# Mutating a minibinder against a MerR family regulator

The starting design is a helical minibinder of 73 residues that rests its second and third helices against a MerR family DNA-binding transcriptional regulator from Paracoccus homiensis.

Target: MFSIGQMSRQSGVKVPTIRYYEQIGLLPAPDRSAGNQRRYDQAALQQLRFIRHARQLGFHLDAIAGLIELQSLPDPSCHDARRIARAQLSEVRGRIARLQALETELDRIAEGCHGDCGPGDCVVLASVADHASCVTAHDAPPDLGDSPRGAP

Starting design: MTLREEFRRKARRARRAIRRNSPRALEYFEQGFEALMAAFMEEHGLGEEELDEFYDEYEDEMDEFVAFAFAPQ

A model of the two together, with the target as the first chain:
Amino acid sequence: MFSIGQMSRQSGVKVPTIRYYEQIGLLPAPDRSAGNQRRYDQAALQQLRFIRHARQLGFHLDAIAGLIELQSLPDPSCHDARRIARAQLSEVRGRIARLQALETELDRIAEGCHGDCGPGDCVVLASVADHASCVTAHDAPPDLGDSPRGAP
Amino acid sequence: MTLREEFRRKARRARRAIRRNSPRALEYFEQGFEALMAAFMEEHGLGEEELDEFYDEYEDEMDEFVAFAFAPQ
């Protein structure tokens, strides 16, 4: 049996995240010791490690819940698991395409600078200012800020 | 400033990211907790062996931290 601290150290998942997974049902509720301390078995540790690995591959929690549900089936089908993985692969490919468009644009901006700009006359700075306000050519409307993407 | 107050402050930052449905909301939550724990351990000279006792002692505070960060609107 493991304490929550041992679960955290052996999985790499932080303690409050373990408690969050319990609250949303992604990890089963643990047994309690006589001192009312959480106690976990080997199966709980293995499930926590699975969740950690799936997150490292970029799966969102709802996809991970689907994968865990498939693992509990007595006759697991690869069709549903493959569908979940293909959706993640499509997401990754979209990110790659956006990064490639950004690379192309930065390359154009850097090539536009001849290295002989006067004070207040920098082509790179002017290109960044104009590009941020007028992006049309390479993909869907850009969202290049640090803000979260997507509607509420 | 008490540890509970520091947890609440970090939780408010995480809650804001969760409310915006940020794809990195859980990452922000973990980073905030990690930073708080690192500062707390350094300030009090705690090592890893004391950390298990800390998690047991502050279980209610951590449950409150999680509940506040992920509470529905």

On binder helix 2, Phe29 and Phe33 cover target Pro16, while Glu30 and Glu34 meet target Lys14. On helix 3, Asp52, Glu59 and Asp63 pair with target arginines, and Val66 and Phe70 lie against target Tyr20.

Every structure and outcome here is computed, not measured in an experiment. All mutations are in the binder, and each mutant is made from and compared with the running best, initially the starting design.

## Y58M and M62K

Problem: What happens when helix 3 takes both Y58M and M62K?

Solution: Computed binding goes down. Binder Tyr58 has no regular partner, whereas Met62 leans on target Arg19. A lysine there might repel the arginine, but the mutant cannot be placed reliably, and neither mutation is tested alone.

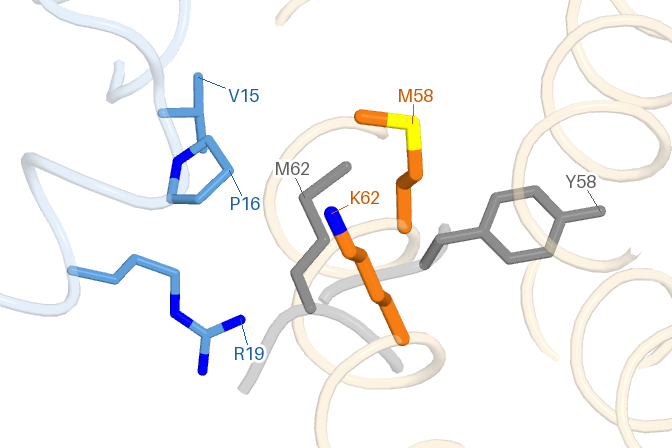
M62K and Y58M near target Val15, Pro16 and Arg19, with old side chains gray, new ones orange and target residues blue. Dashes in these pictures mark polar contacts in a single prediction; the text counts only contacts that most of the models share.

## E34I

Problem: How does E34I, from acidic to hydrophobic in helix 2, fare?

Solution: The modelled interaction gets weaker. Binder Glu34 forms a salt bridge with target Lys14, which isoleucine cannot do. Losing that charge pair is a plausible cause, although the mutant's position is uncertain.

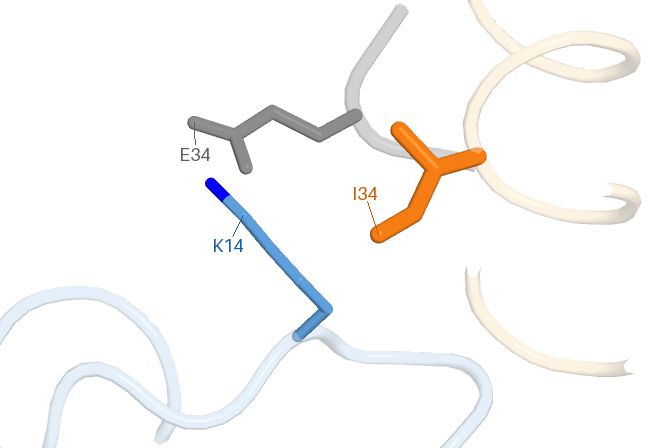
E34I beside target Lys14.

## E59Y and V66Y

Problem: What do two new tyrosines in helix 3, E59Y and V66Y, do?

Solution: They weaken the modelled interaction. Binder Glu59 pairs with target Arg32 and Arg38, and binder Val66 nestles among target Pro16, Arg19, Tyr20 and Gln23. Either ring could crowd its site, but no dependable pose emerges to show this.

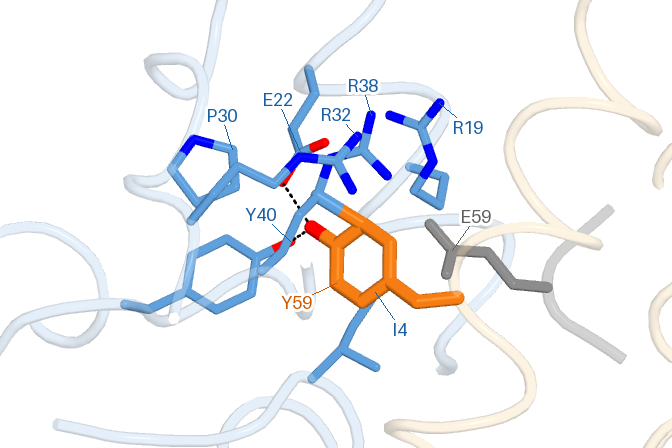
E59Y with nearby target residues, including Arg19, Arg32 and Arg38.

## E48D and D56L

Problem: E48D shortens a loop side chain, and D56L removes a charge from helix 3. What follows?

Solution: Computed binding falls. Binder Glu48 has no lasting contact, but Asp56 hydrogen bonds to target Gln37. A leucine side chain cannot make that bond, which may matter, though paired mutations and an unsettled pose leave the cause open.

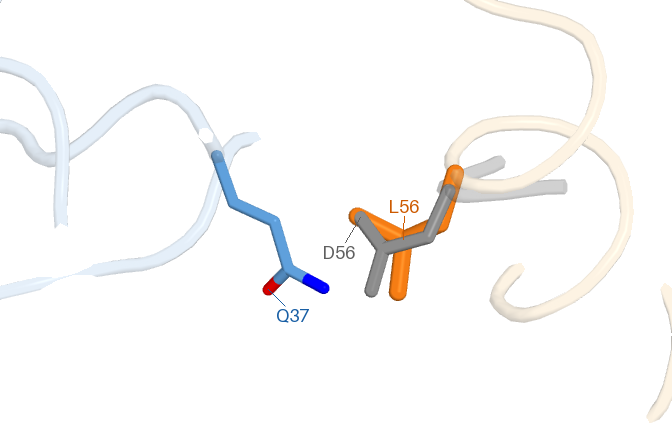
D56L beside target Gln37.

## E59K

Problem: What comes of reversing a charge in helix 3 with E59K?

Solution: The result is a weaker modelled interaction. Binder Glu59 sits among target Arg19, Arg32 and Arg38. The mutant has no trustworthy placement, but a positive lysine would probably be unwelcome in this positive cluster.

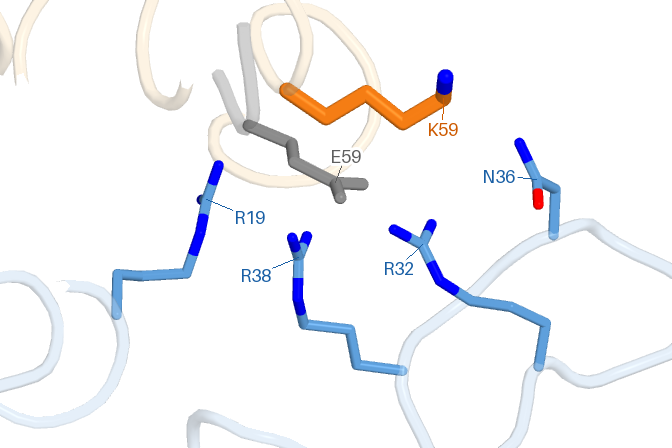
E59K among target Arg19, Arg32, Asn36 and Arg38.

## M37E

Problem: M37E puts an acid into helix 2. Which way does computed binding move?

Solution: It goes up sharply, and M37E is carried forward in the running best. Binder Met37 has no consistent contact, and Glu37 only grazes target Val15. Elsewhere, binder Phe33 gains packing against that valine, and binder Asp52 gains hydrogen bonds to target Ser3 and the Gly5 backbone. Binder Leu26 leaves target Tyr20 and Arg55, and binder Glu30 stops packing against target Thr17.

The acid's own contact hardly explains the gain. It may complement the positive charge of this target face, where Lys14 adjoins Val15.

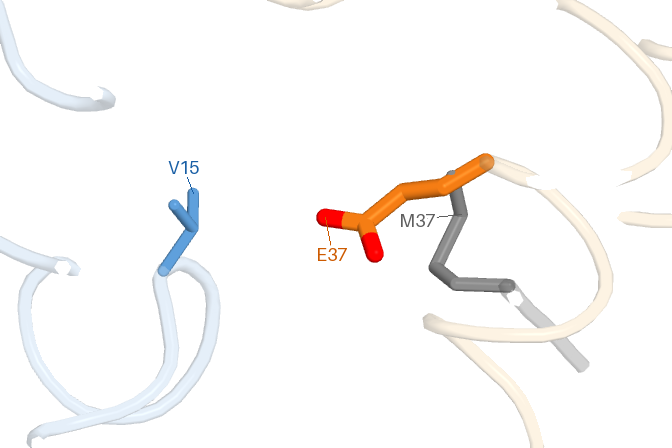
M37E beside target Val15.

## S22D

Problem: What does S22D, an added acid in the loop before helix 2, do?

Solution: Computed binding holds about level, and the mutation is not kept. Binder Ser22 just brushes target Pro148, and aspartate finds no steady partner, suggesting a peripheral position.

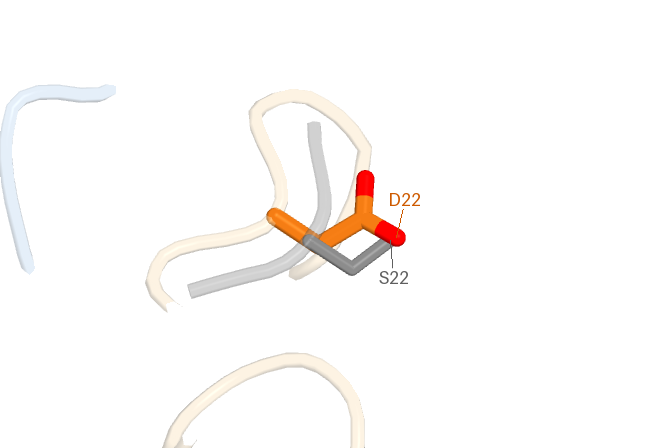
S22D, with no target residue close enough to draw.

## E59V and F70V

Problem: How does helix 3 take the valines of E59V and F70V?

Solution: The modelled interaction gets much weaker. Valine cannot reproduce the salt bridges from binder Glu59 to target Arg32 and Arg38, and it offers less surface than binder Phe70 lays against target Tyr20 and Pro152. Either change could contribute, and the new arrangement is unresolved.

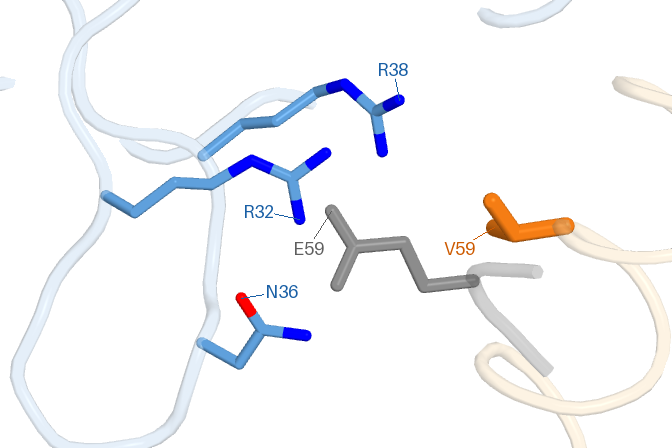
E59V near target Arg32, Asn36 and Arg38.

## L26I and E30D

Problem: What is the effect of L26I and E30D, both conservative mutations in helix 2?

Solution: Computed binding drops steeply. Neither leucine nor isoleucine at binder position 26 holds a steady contact here. Binder Asp30, like Glu30, lies against target Lys14 and hydrogen bonds to target Thr17. These contacts do not explain the loss.

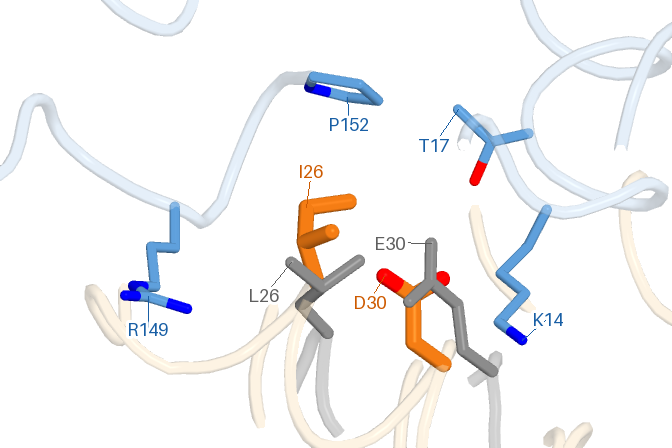
E30D and L26I with target Lys14, Thr17, Arg149 and Pro152.

## E48R

Problem: E48R reverses a charge in the loop before helix 3. What results?

Solution: The modelled interaction becomes far weaker. Binder Glu48 only skims target Arg9, whereas Arg48 presses against it, and the binder shifts. Some contacts form, including binder Leu26 with target Arg55, but binder Asp52 loses its hydrogen bonds to target Ser3 and Gly5, and binder Tyr55 leaves target Ile4. Repulsion between the arginines may drive the rearrangement.

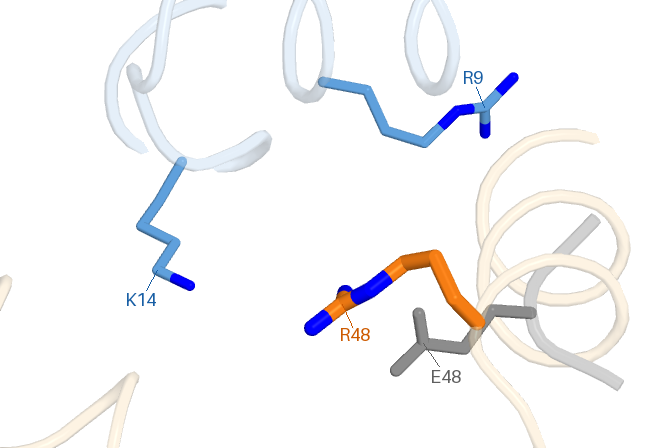
E48R near target Arg9 and Lys14.

## D63W and A67M

Problem: What happens when D63W and A67M enlarge two side chains in helix 3?

Solution: Computed binding goes down a long way. Binder Asp63 forms salt bridges with target Arg19 and Arg38, while binder Ala67 scarcely reaches target Gln23. Replacing the acid with a bulky neutral ring is the likelier cause, but the pose is uncertain and methionine may contribute.

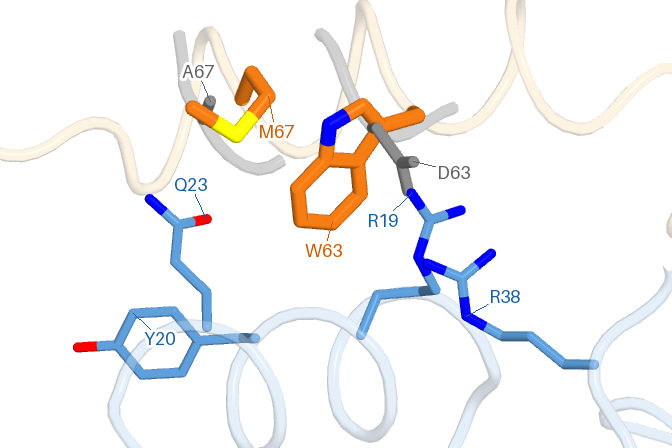
D63W and A67M with target Arg19, Tyr20, Gln23 and Arg38.

## E30D

Problem: How does E30D in helix 2 behave by itself?

Solution: It makes the modelled interaction much weaker. Binder Asp30 still meets target Lys14 but lacks the glutamate's hydrogen bond to target Thr17. That bond survives when E30D accompanies L26I, yet that mutant also fares poorly, so the bond cannot be the whole explanation. Glutamate's extra carbon may allow a better overall fit.

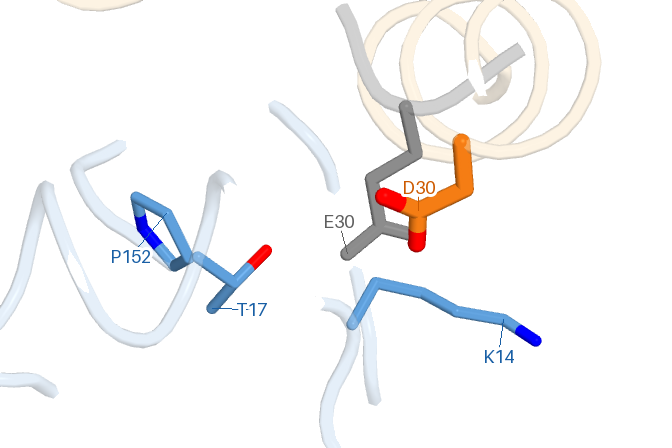
E30D with target Lys14, Thr17 and Pro152.

## E59I

Problem: What does E59I, a branched hydrophobic replacement in helix 3, bring?

Solution: Computed binding declines. The salt bridges to target Arg32 and Arg38 give way to glancing contact with target Arg19 and Arg38. Binder Phe33 also leaves target Val15, and binder Asp56 loses its hydrogen bond to target Gln37. Isoleucine seems to give up charge pairing without gaining a better fit in return.

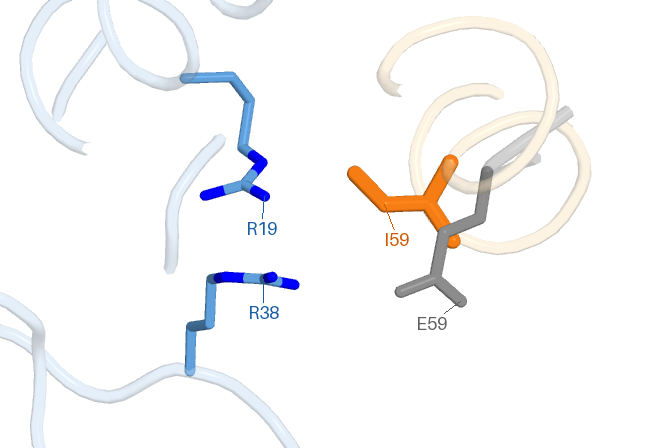
E59I near target Arg19 and Arg38, with the old binder laid onto the new pose.

## F33Y and D63S

Problem: F33Y adds a hydroxyl in helix 2, and D63S removes a charge in helix 3. What is their joint effect?

Solution: The modelled interaction weakens. Binder Tyr33 keeps the ring's contacts with target Val15 and Pro16. Binder Ser63 hydrogen bonds to target Arg19, replacing salt bridges to Arg19 and Arg38. Nearby, binder Glu59 gains a salt bridge to target Arg19, while binder Val66 loses target Pro16 and Gln23. The missing acid looks the likelier cause, though it is not isolated.

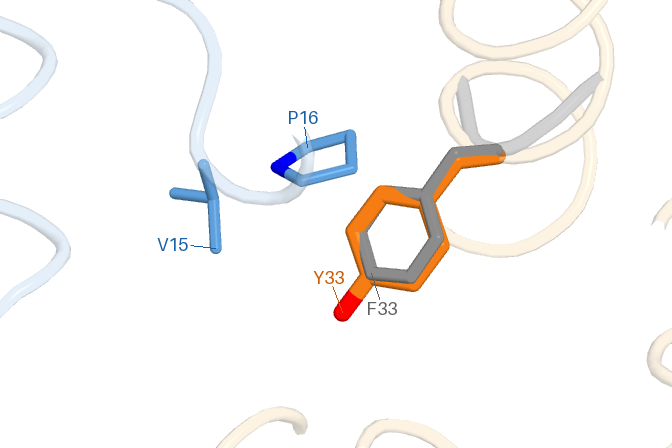
F33Y beside target Val15 and Pro16.

## D63Y

Problem: How does the single mutation D63Y in helix 3 turn out?

Solution: Computed binding plunges. Binder Tyr63 rests against target Arg19, but the aspartate's salt bridges to target Arg19 and Arg38 are gone, as is a backbone hydrogen bond with target Gln23. Aromatic packing appears to be a poor substitute for negative charge here.

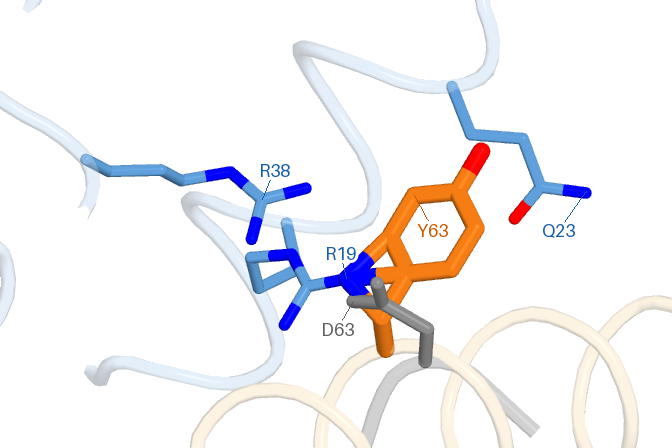
D63Y with target Arg19, Gln23 and Arg38.

## E37K

Problem: What follows when E37K swaps acid for base in helix 2?

Solution: The modelled interaction gets far weaker. Binder Glu37 makes only light contact with target Val15, and the lysine mutant cannot be positioned with confidence. Glutamate outperforms both methionine and lysine, which supports the idea of a longer-range attraction to the target's positive charges.

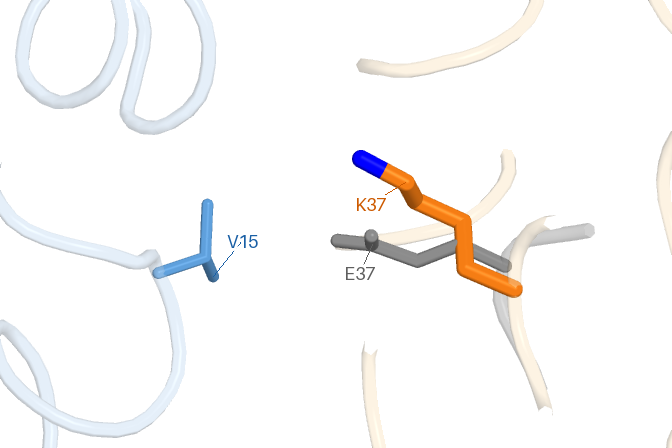
E37K beside target Val15.

## F33K

Problem: F33K exchanges a ring in helix 2 for a flexible, charged chain. What happens?

Solution: Computed binding falls heavily. Binder Phe33 covers the nonpolar target residues Val15 and Pro16. Lysine would probably cover them less well and bring like charge near target Lys14, although its actual placement is unclear.

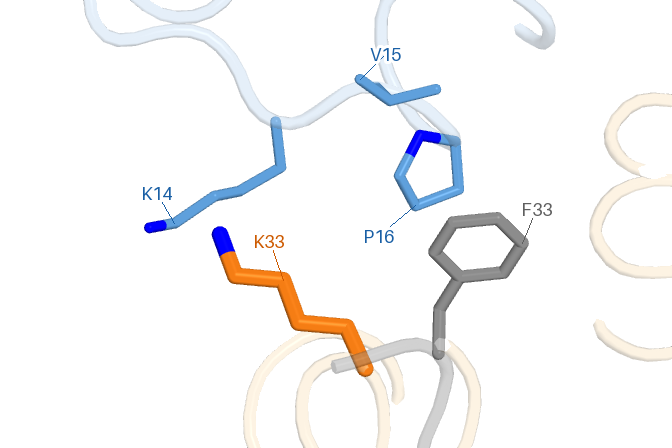
F33K near target Lys14, Val15 and Pro16, with the mutant laid onto the earlier design's pose.

## A39V and E59A

Problem: A39V enlarges a side chain in helix 2, and E59A trims one in helix 3. How does the pair fare?

Solution: The modelled interaction gets much stronger, and both mutations join M37E in the running best. Binder position 39 has no stable target contact before or after. Binder Ala59 gives up the salt bridges to target Arg32 and Arg38 and merely brushes target Asn36.

The binder shifts, bringing its Ile18 onto target Tyr20 and its Leu26 onto target Thr17 and Tyr20. In exchange, binder Glu30 leaves target Lys14, and binder Asp52 loses its hydrogen bonds to target Ser3 and Gly5. Small alanine may permit a fit that larger replacements do not, or Val39 may adjust the binder's own packing. Neither mutation can be credited alone.

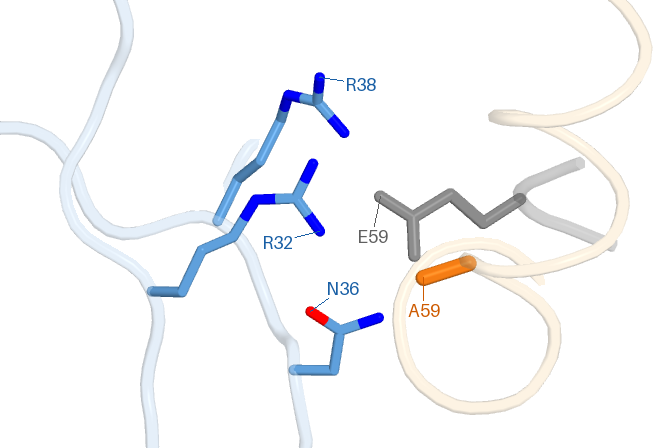
E59A near target Arg32, Asn36 and Arg38.

## Y55W and D56T

Problem: What do the neighbouring helix 3 mutations Y55W and D56T do?

Solution: They send computed binding sharply down. Binder Tyr55 fits against target Ile4 and Val15, and binder Asp56 against target Gln37. Tryptophan may be too large, or threonine may remove useful charge and suit the helix less well. With no reliable pose, these remain possibilities.

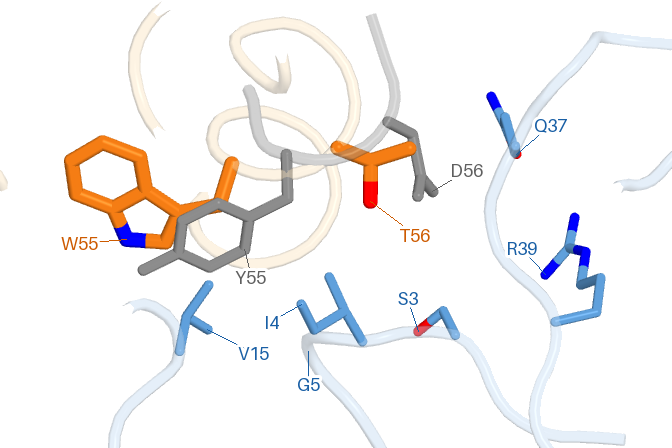
Y55W and D56T with nearby target residues, including Ile4, Val15 and Gln37.

## The final design

The overall best carries M37E, A39V and E59A. Its computed binding is far stronger than the starting design's, and its interface is predicted with confidence.

Final design: MTLREEFRRKARRARRAIRRNSPRALEYFEQGFEALEAVFMEEHGLGEEELDEFYDEYADEMDEFVAFAFAPQ

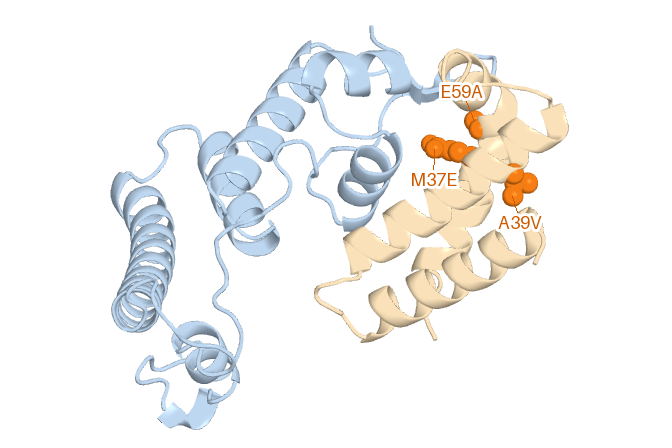
The whole final complex, with the target pale blue, the binder pale orange and side chains that differ from the start as orange spheres.

## What this target wants from a binder

The predictions favor hydrophobic packing bordered by acids. Binder Phe29, Phe33 and Tyr55 together cover target Ile4, Val15 and Pro16. Binder Ile18, Leu26, Phe29 and Phe70 gather around target Tyr20, and binder Val66 lies against target Arg19 and Gln23. Among these, the case for a ring is most direct at position 33.

The favored acids include binder Asp63, which pairs with target Arg19, Arg32 and Arg38, and binder Glu34, which pairs with target Lys14. Glutamate is preferred to aspartate at binder position 30, beside target Thr17, and is also favored at position 37 despite little direct contact. Binder Asp52 pairs with target Arg9, though no mutation tests it. Not every salt bridge is needed, since alanine at binder position 59 is favored when it accompanies Val39.

The predictions disfavor positive side chains at binder positions 33, 37, 48 and 59, isoleucine at 34 or 59, and aromatic rings at 63. Larger rings at 55 and 66 are also suspect, though that evidence comes only from paired mutations.